# Minibinder mutations at the surface of a pyridoxamine 5'-phosphate oxidase family protein

Target, a pyridoxamine 5'-phosphate oxidase family protein from Aeromicrobium terrae: MGRMIPTTRSPGVSTMSSIPEHRCWRLLSTTTVGRLAFATDDGIVILPVNFIELDRRIYVRTEPGSTIASLSEGFDDVAFEVDYHDDLNQSGWNVLVKCTARVAGITEAERALRSTGRLGPWAPGERPLMIVLTPRQISGRKVAMRRSPRRTPSIIDADVAGPLPSDPS

Starting binder, 74 residues: MEWQGKEIYKLELYKENKGEYFGDYYMADSDDVNLYFDAEIDGEDLIVTFLDENEKELDKARYPKSDEQIIIHD

Modelled complex:
Amino acid sequence: MGRMIPTTRSPGVSTMSSIPEHRCWRLLSTTTVGRLAFATDDGIVILPVNFIELDRRIYVRTEPGSTIASLSEGFDDVAFEVDYHDDLNQSGWNVLVKCTARVAGITEAERALRSTGRLGPWAPGERPLMIVLTPRQISGRKVAMRRSPRRTPSIIDADVAGPLPSDPS
Amino acid sequence: MEWQGKEIYKLELYKENKGEYFGDYYMADSDDVNLYFDAEIDGEDLIVTFLDENEKELDKARYPKSDEQIIIHD
């Protein structure tokens, strides 16, 4: 990533700005993997999770006995994050959602699963453990490097790079 | 790709519905990073609707959807 957010006059410097809240939600609805962070007895963990966003709530399916399943008892302080980074263009964005967590009720879990277009939670006997994250705050940041116009390759660099004969040595 | 005489070096598309997209664009020589658009596929072209910060239409343009600056997240 670039250094600090600099003056707009310097080539090769980064610019960062806030993403409007409604676009943060649009971005969340386009991806299926995020990162969930919370405190455990062993310290803070950050875990990649598949998620579903529906009606500005975030649903995470997990297994009983998993680290994530500990959130089913209720947690006040959970962070959820999605991001994208383009190393080639030195640009990217992230969305951070500060949430509370609880176990999802059966009906809301079924609605979340149906929203993905999968054959749903209607299967007899299936009861996935779902955690619902209720947002308290959402914020997003977009970073881009201010890009100078493309440099014309120097004539020396381009012309000298022409084919060379094999070295007889 | 150009818009209003300036180079767009990347168009990031996120699918919303069949053939309908939204996203961000990135311009050379610009300090504005909150550059938004809506888009739709029309045959071999992408119809881009450039938006202001309140998502109101500023302009429309047509680009080949095969343009290498177009990144589609489906």

The site on the target spans a helical face bearing H22, R23, R26, L27 and T30, and strands bearing Y84, D86, S91, W93 and K142 through R146, followed by loop residue R147. All structures and outcomes here reflect a computational model's picture of the interface, not laboratory measurements. Each variant is made from, and compared with, the best design so far.

## The first strand and its preceding loop

E16D shortens a binder side chain on the first strand that forms a salt bridge with target R26. With this mutation, the complex is predicted to be much more stable, and the variant becomes the best design so far. D16 keeps the bridge, but the binder settles into a different pose. Binder E7 and Y9 gain polar contacts with target R147, and binder N17 makes a backbone hydrogen bond with target S29, while binder K10 and E12 release target D86 and Y84, respectively. The shorter acid may favor a better overall fit.

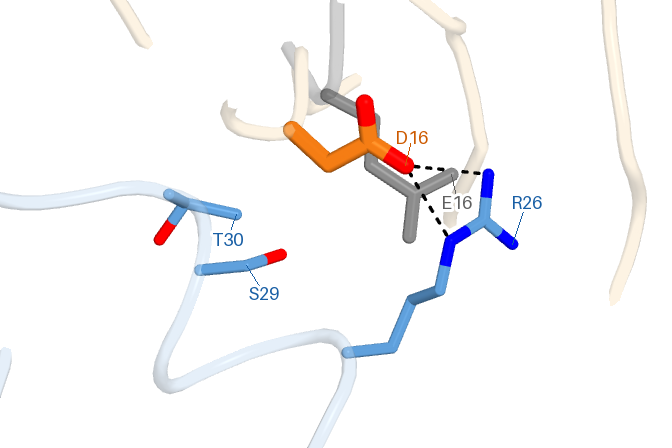
E16D near target R26, S29 and T30, with the old binder laid onto the new pose; the old side chain is gray, the new one orange and target residues blue. These views use one predicted model apiece and draw its polar contacts as dashes; a bond that most other predictions lack is treated as absent in the text.

E7F replaces a binder loop glutamate that now pairs with target R147. Introducing it lowers the predicted affinity. F7 finds no steady partner, and the hydrogen bonds from binder Y9 and N17 to the target backbone disappear. Losing the charge pair probably loosens this edge of the interface.

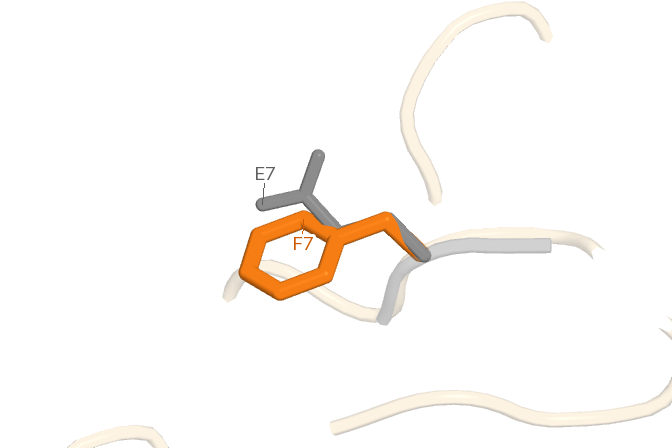
E7F, with the old binder laid onto the new pose and no target residue close enough to be drawn.

## Facing the target helix

Y36D exchanges a tyrosine on the binder's third strand that rests against target P20 and R23. The computed effect is unfavorable for binding. D36 forms a salt bridge with R23 but leaves P20, and binder E55 loses its own bridge to R23. The mutation seems to trade one charge pair for another while giving up the ring's broad surface.

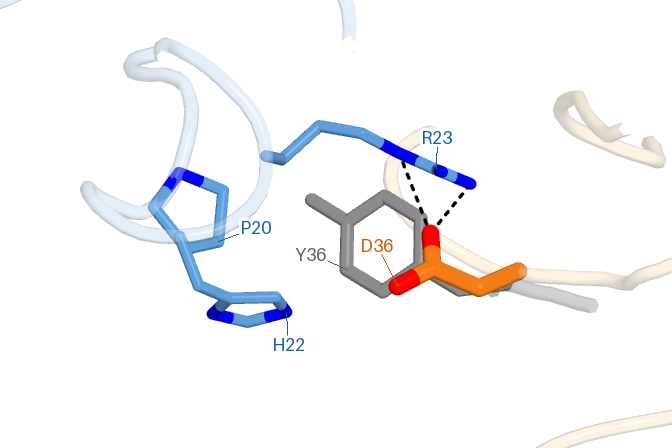
Y36D beside target P20, H22 and R23.

E55A trims a binder loop residue that packs against and hydrogen-bonds to target H22 and pairs with target R23. The prediction reads as probably no real difference in affinity, and the mutation is not kept. A55 only grazes H22, and binder E20 loses a salt bridge to target R26. These polar contacts may contribute little net energy because water competes for them.

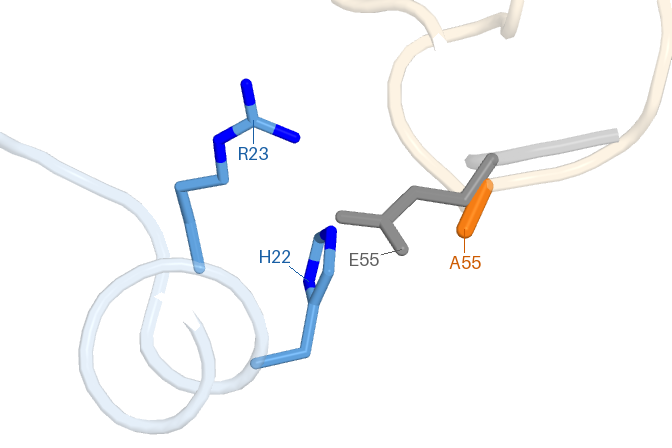
E55A beside target H22 and R23.

## Along the target strands and R147

E12Q neutralizes a first-strand binder residue that hydrogen-bonds to target S91 and lies near the like charge of target D86. In a word, predicted binding is worse. Q12 loses the S91 bond and only brushes target Y84, while binder E7 and Y9 lose their polar contacts with target R147. Any relief of repulsion apparently fails to cover these losses.

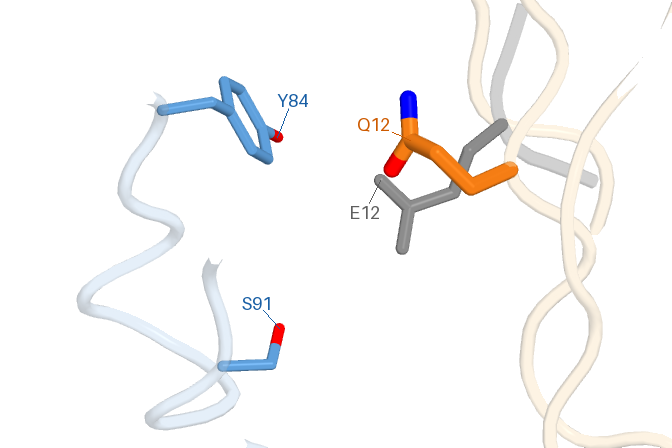
E12Q near target Y84 and S91.

K10I replaces a lysine on the same binder strand that hydrogen-bonds to the backbone of target M145. Should the binder carry it, affinity is expected to fall sharply. I10 makes only marginal contact with target R147, the pose shifts, and binder E7 loses its salt bridge to that arginine. Isoleucine's side chain cannot donate a hydrogen bond, so the lysine may be what holds the strand in place.

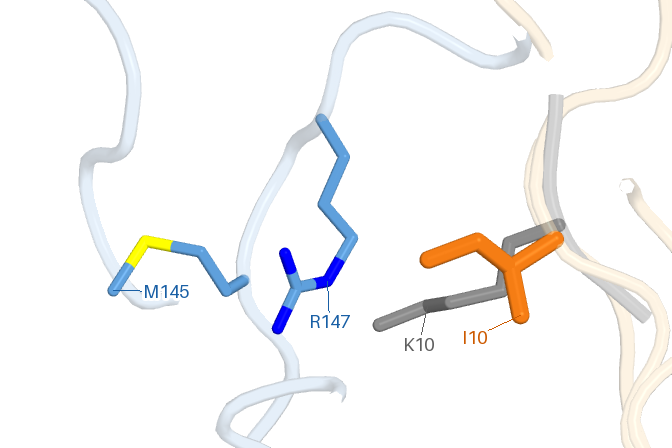
K10I near target M145 and R147, with the old binder laid onto the new pose.

E7M puts a flexible, uncharged side chain in place of the binder's salt-bridge partner for target R147. The modelled complex is less stable. Like F7, M7 has no lasting target contact, and binder Y9 again loses its bond to the R147 backbone. That two differently shaped nonpolar residues behave alike suggests the charge is what matters.

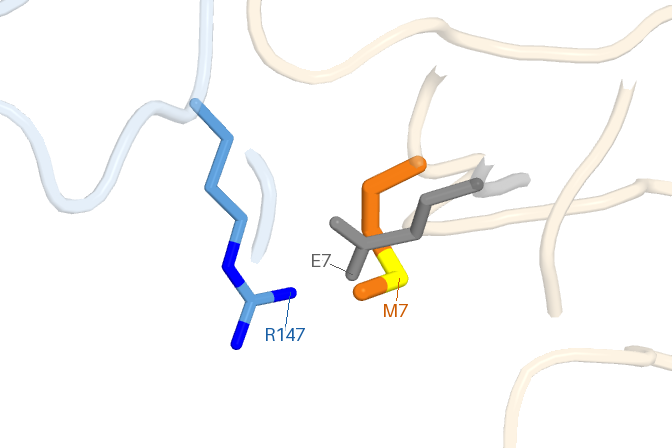
E7M near target R147.

Y9E changes a first-strand binder tyrosine that lies against target R146 and R147 and hydrogen-bonds to the R147 backbone. Introducing it raises the predicted affinity, and this variant, carrying E16D and Y9E, becomes the best design so far. E9 preserves those contacts and adds a salt bridge to R146, which binder D31 gives up. Binder Y26 and M27 also engage R146. Glutamate likely suits this spot because it can both lie along an arginine and complement its charge.

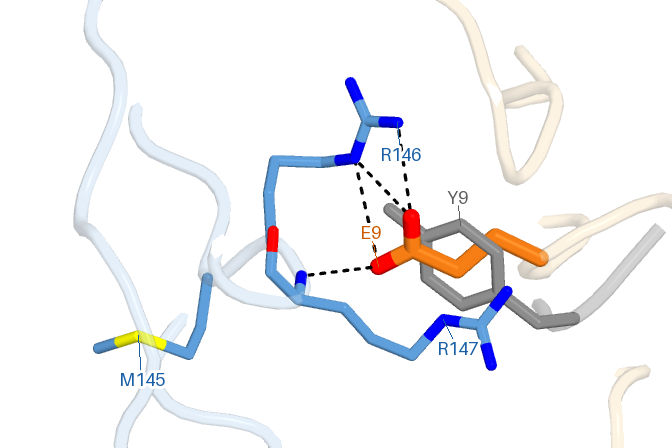
Y9E beside target M145, R146 and R147.

## The binder's later strands

P64K alters a proline on the binder's fifth strand that has no steady contact with the target. The computed effect is neutral for binding, and proline stays. K64 also makes no lasting contact, presumably leaving its charge too remote to matter.

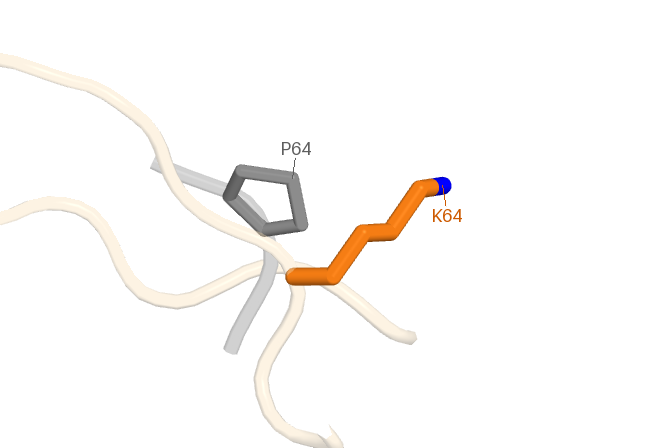
P64K, with no target residue close enough to be drawn.

I71V removes a methyl group from a residue on the binder's sixth strand that touches target N89. The model indicates probably no real change in affinity, and isoleucine is retained. V71 still reaches N89, so the extra carbon appears dispensable.

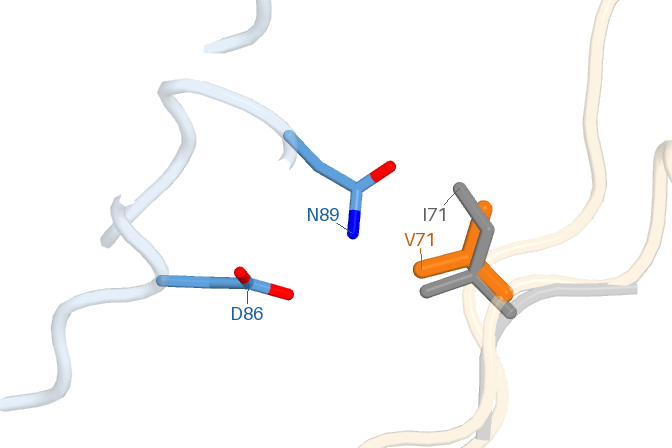
I71V near target D86 and N89.

## Around target R146

E9L replaces the binder glutamate that pairs with target R146, packs against both R146 and R147, and bonds to the R147 backbone. Predicted binding comes out worse. L9 still rests on R146 but makes neither polar interaction, and binder G23 loses its backbone hydrogen bond to target R23. Nonpolar contact alone seems a poor substitute here.

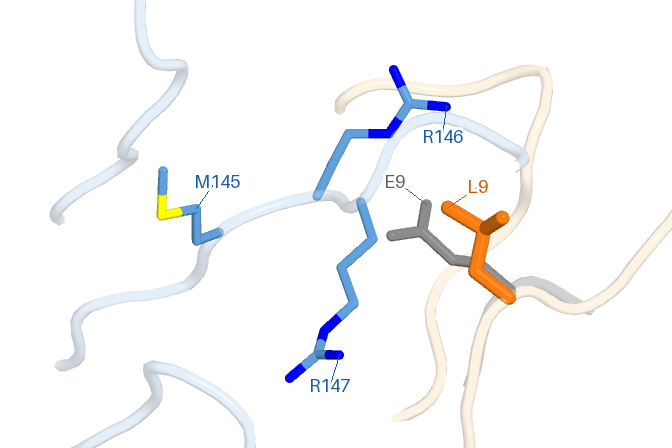
E9L beside target M145, R146 and R147.

E9T places a short, branched, polar residue at the same binder position, against target R146 and R147. With it, affinity is expected to drop steeply. T9 touches only R147, and binder Y26 and M27 lose hold of R146, although binder D31 regains its bridge. Threonine probably lacks the reach that lets both tyrosine and glutamate span the arginines and bond to the backbone.

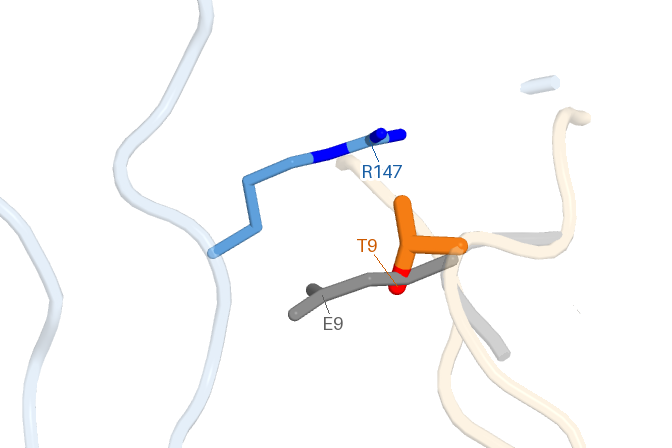
E9T near target R147, with the old binder laid onto the new pose.

Y26E swaps a ring on the binder's second strand that packs against target A144 and R146. The resulting complex is predicted to be less stable. E26 hardly reaches A144 and forms no salt bridge, while binder E9 loses its contacts with R146 and its bond to the R147 backbone. The ring may position R146 for E9, a role that another acid does not fill.

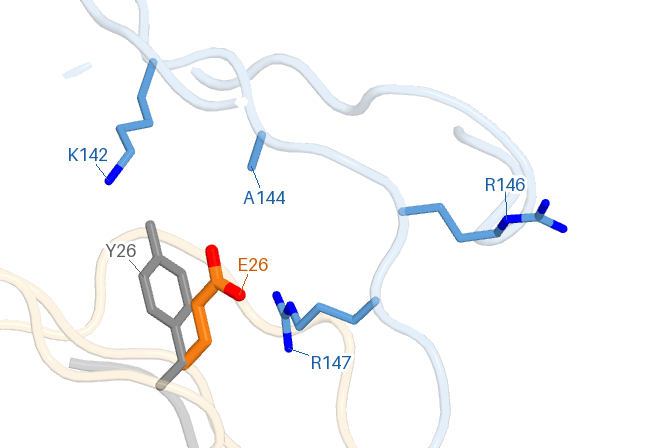
Y26E near target K142, A144, R146 and R147.

## The second strand and the following loop

E20L changes a second-strand binder glutamate that now only skims target R26. Introducing it leaves the predicted affinity about the same, and it is not carried forward. L20 sits just as loosely against R26, suggesting that this position is too peripheral for either charge or hydrophobicity to count.

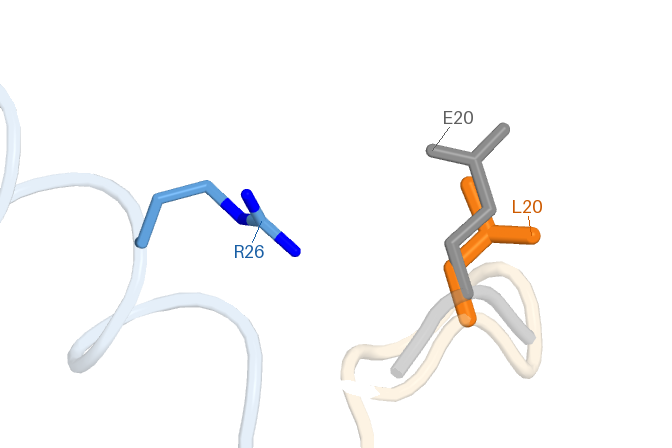
E20L near target R26.

A28S adds a hydroxyl to a binder loop residue in glancing contact with target R146 and R147. The modelled effect on binding is neutral, and alanine stays. S28 just brushes R147, and its hydroxyl apparently finds no partner on the target.

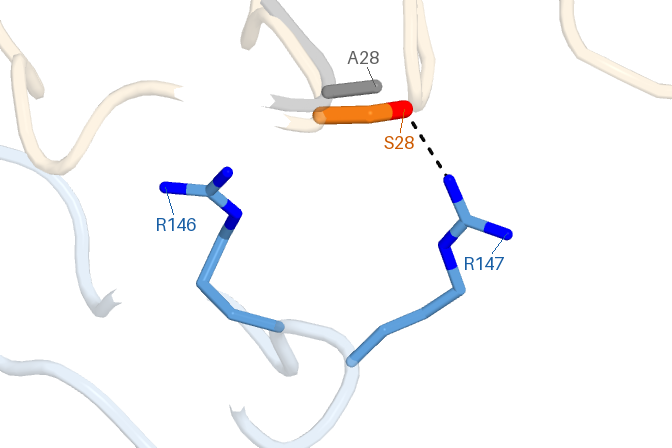
A28S near target R146 and R147.

F22Y adds a hydroxyl to a second-strand binder ring that sits on R26, L27 and T30 of the target helix. The prediction points to a large loss in affinity. Y22 gains a hydrogen bond to the R26 backbone but no longer packs on L27. Binder Y14 also leaves L27, and binder G23 loses its bond to target R23. Accommodating the hydroxyl probably displaces the ring from a nonpolar patch worth more than the new bond.

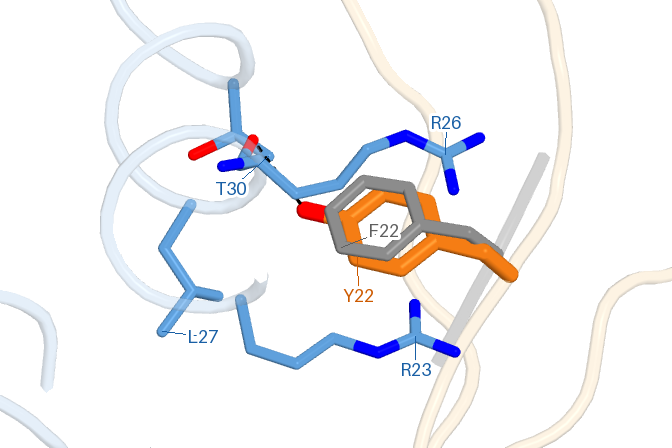
F22Y against target R23, R26, L27 and T30.

S30E introduces an acid at a binder loop position whose backbone hydrogen-bonds to target R146. Predicted binding is essentially unchanged, so serine is kept. E30 makes the same bond and adds no salt bridge, as fits a contact that depends on the main chain.

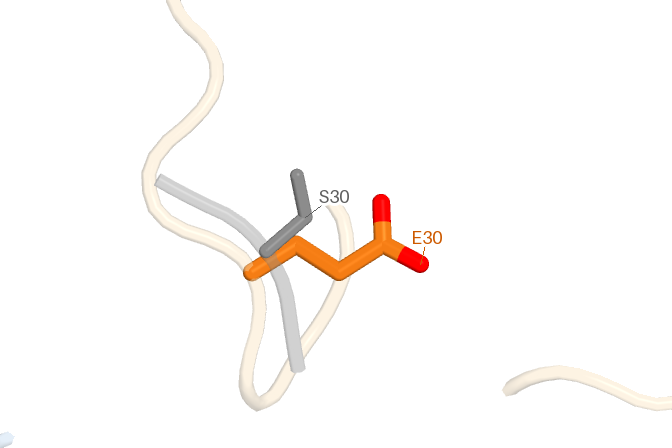
S30E, with no target residue close enough to be drawn.

G23A adds a methyl group to a second-strand binder glycine whose backbone hydrogen-bonds to target R23. Should the binder carry it, affinity is predicted to fall sharply. A23 keeps the bond. Binder N34 loses its bond to the backbone of target S18, while binder D16 and F37 gain contacts. These changes do not explain so large a drop, though crowding or a need for glycine's backbone freedom could.

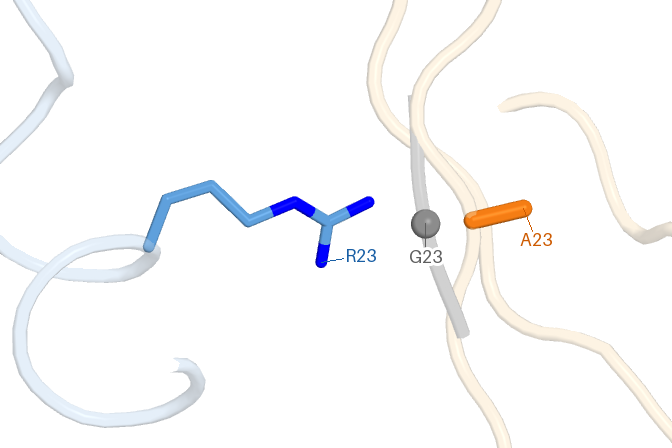
G23A beside target R23.

## The resulting interface

The best design overall carries E16D and Y9E. It is predicted to bind far better than the starting binder, with a confidently modelled interface.

Final binder: MEWQGKEIEKLELYKDNKGEYFGDYYMADSDDVNLYFDAEIDGEDLIVTFLDENEKELDKARYPKSDEQIIIHD

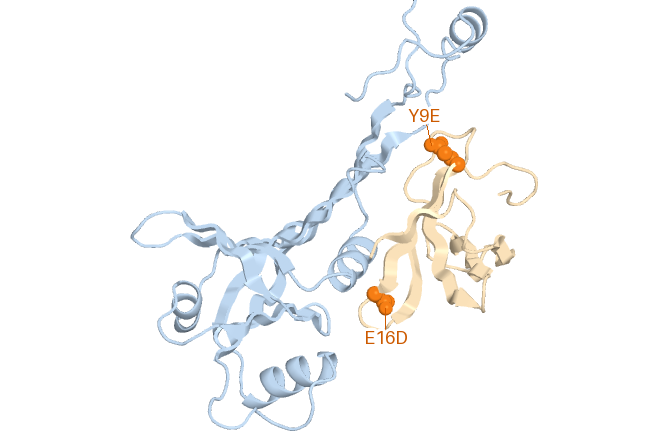
The whole final complex, with the target pale blue, the binder pale orange and side chains that differ from the start as orange spheres.

The predictions favor well-placed acids facing this target's arginines: aspartate at binder position 16 for R26, glutamate at 9 for R146 and glutamate at 7 for R147. They also favor binder K10 and E12, which hydrogen-bond to the target's M145 backbone and S91. Between these polar anchors, the preferred binder residues are phenylalanine at 22 over target L27, glycine at 23, tyrosine at 26 against target A144 and R146, and tyrosine at 36 against target P20 and R23.

Binder positions 20, 28, 30, 55, 64 and 71 tolerate the substitutions tried, without predicted gain. The predictions argue against nonpolar replacements at 7, 9 and 10, threonine at 9, glutamine at 12, a hydroxyl on the ring at 22 and even a methyl at 23. They also disfavor acids in place of the rings at 26 and 36, however close a target arginine lies.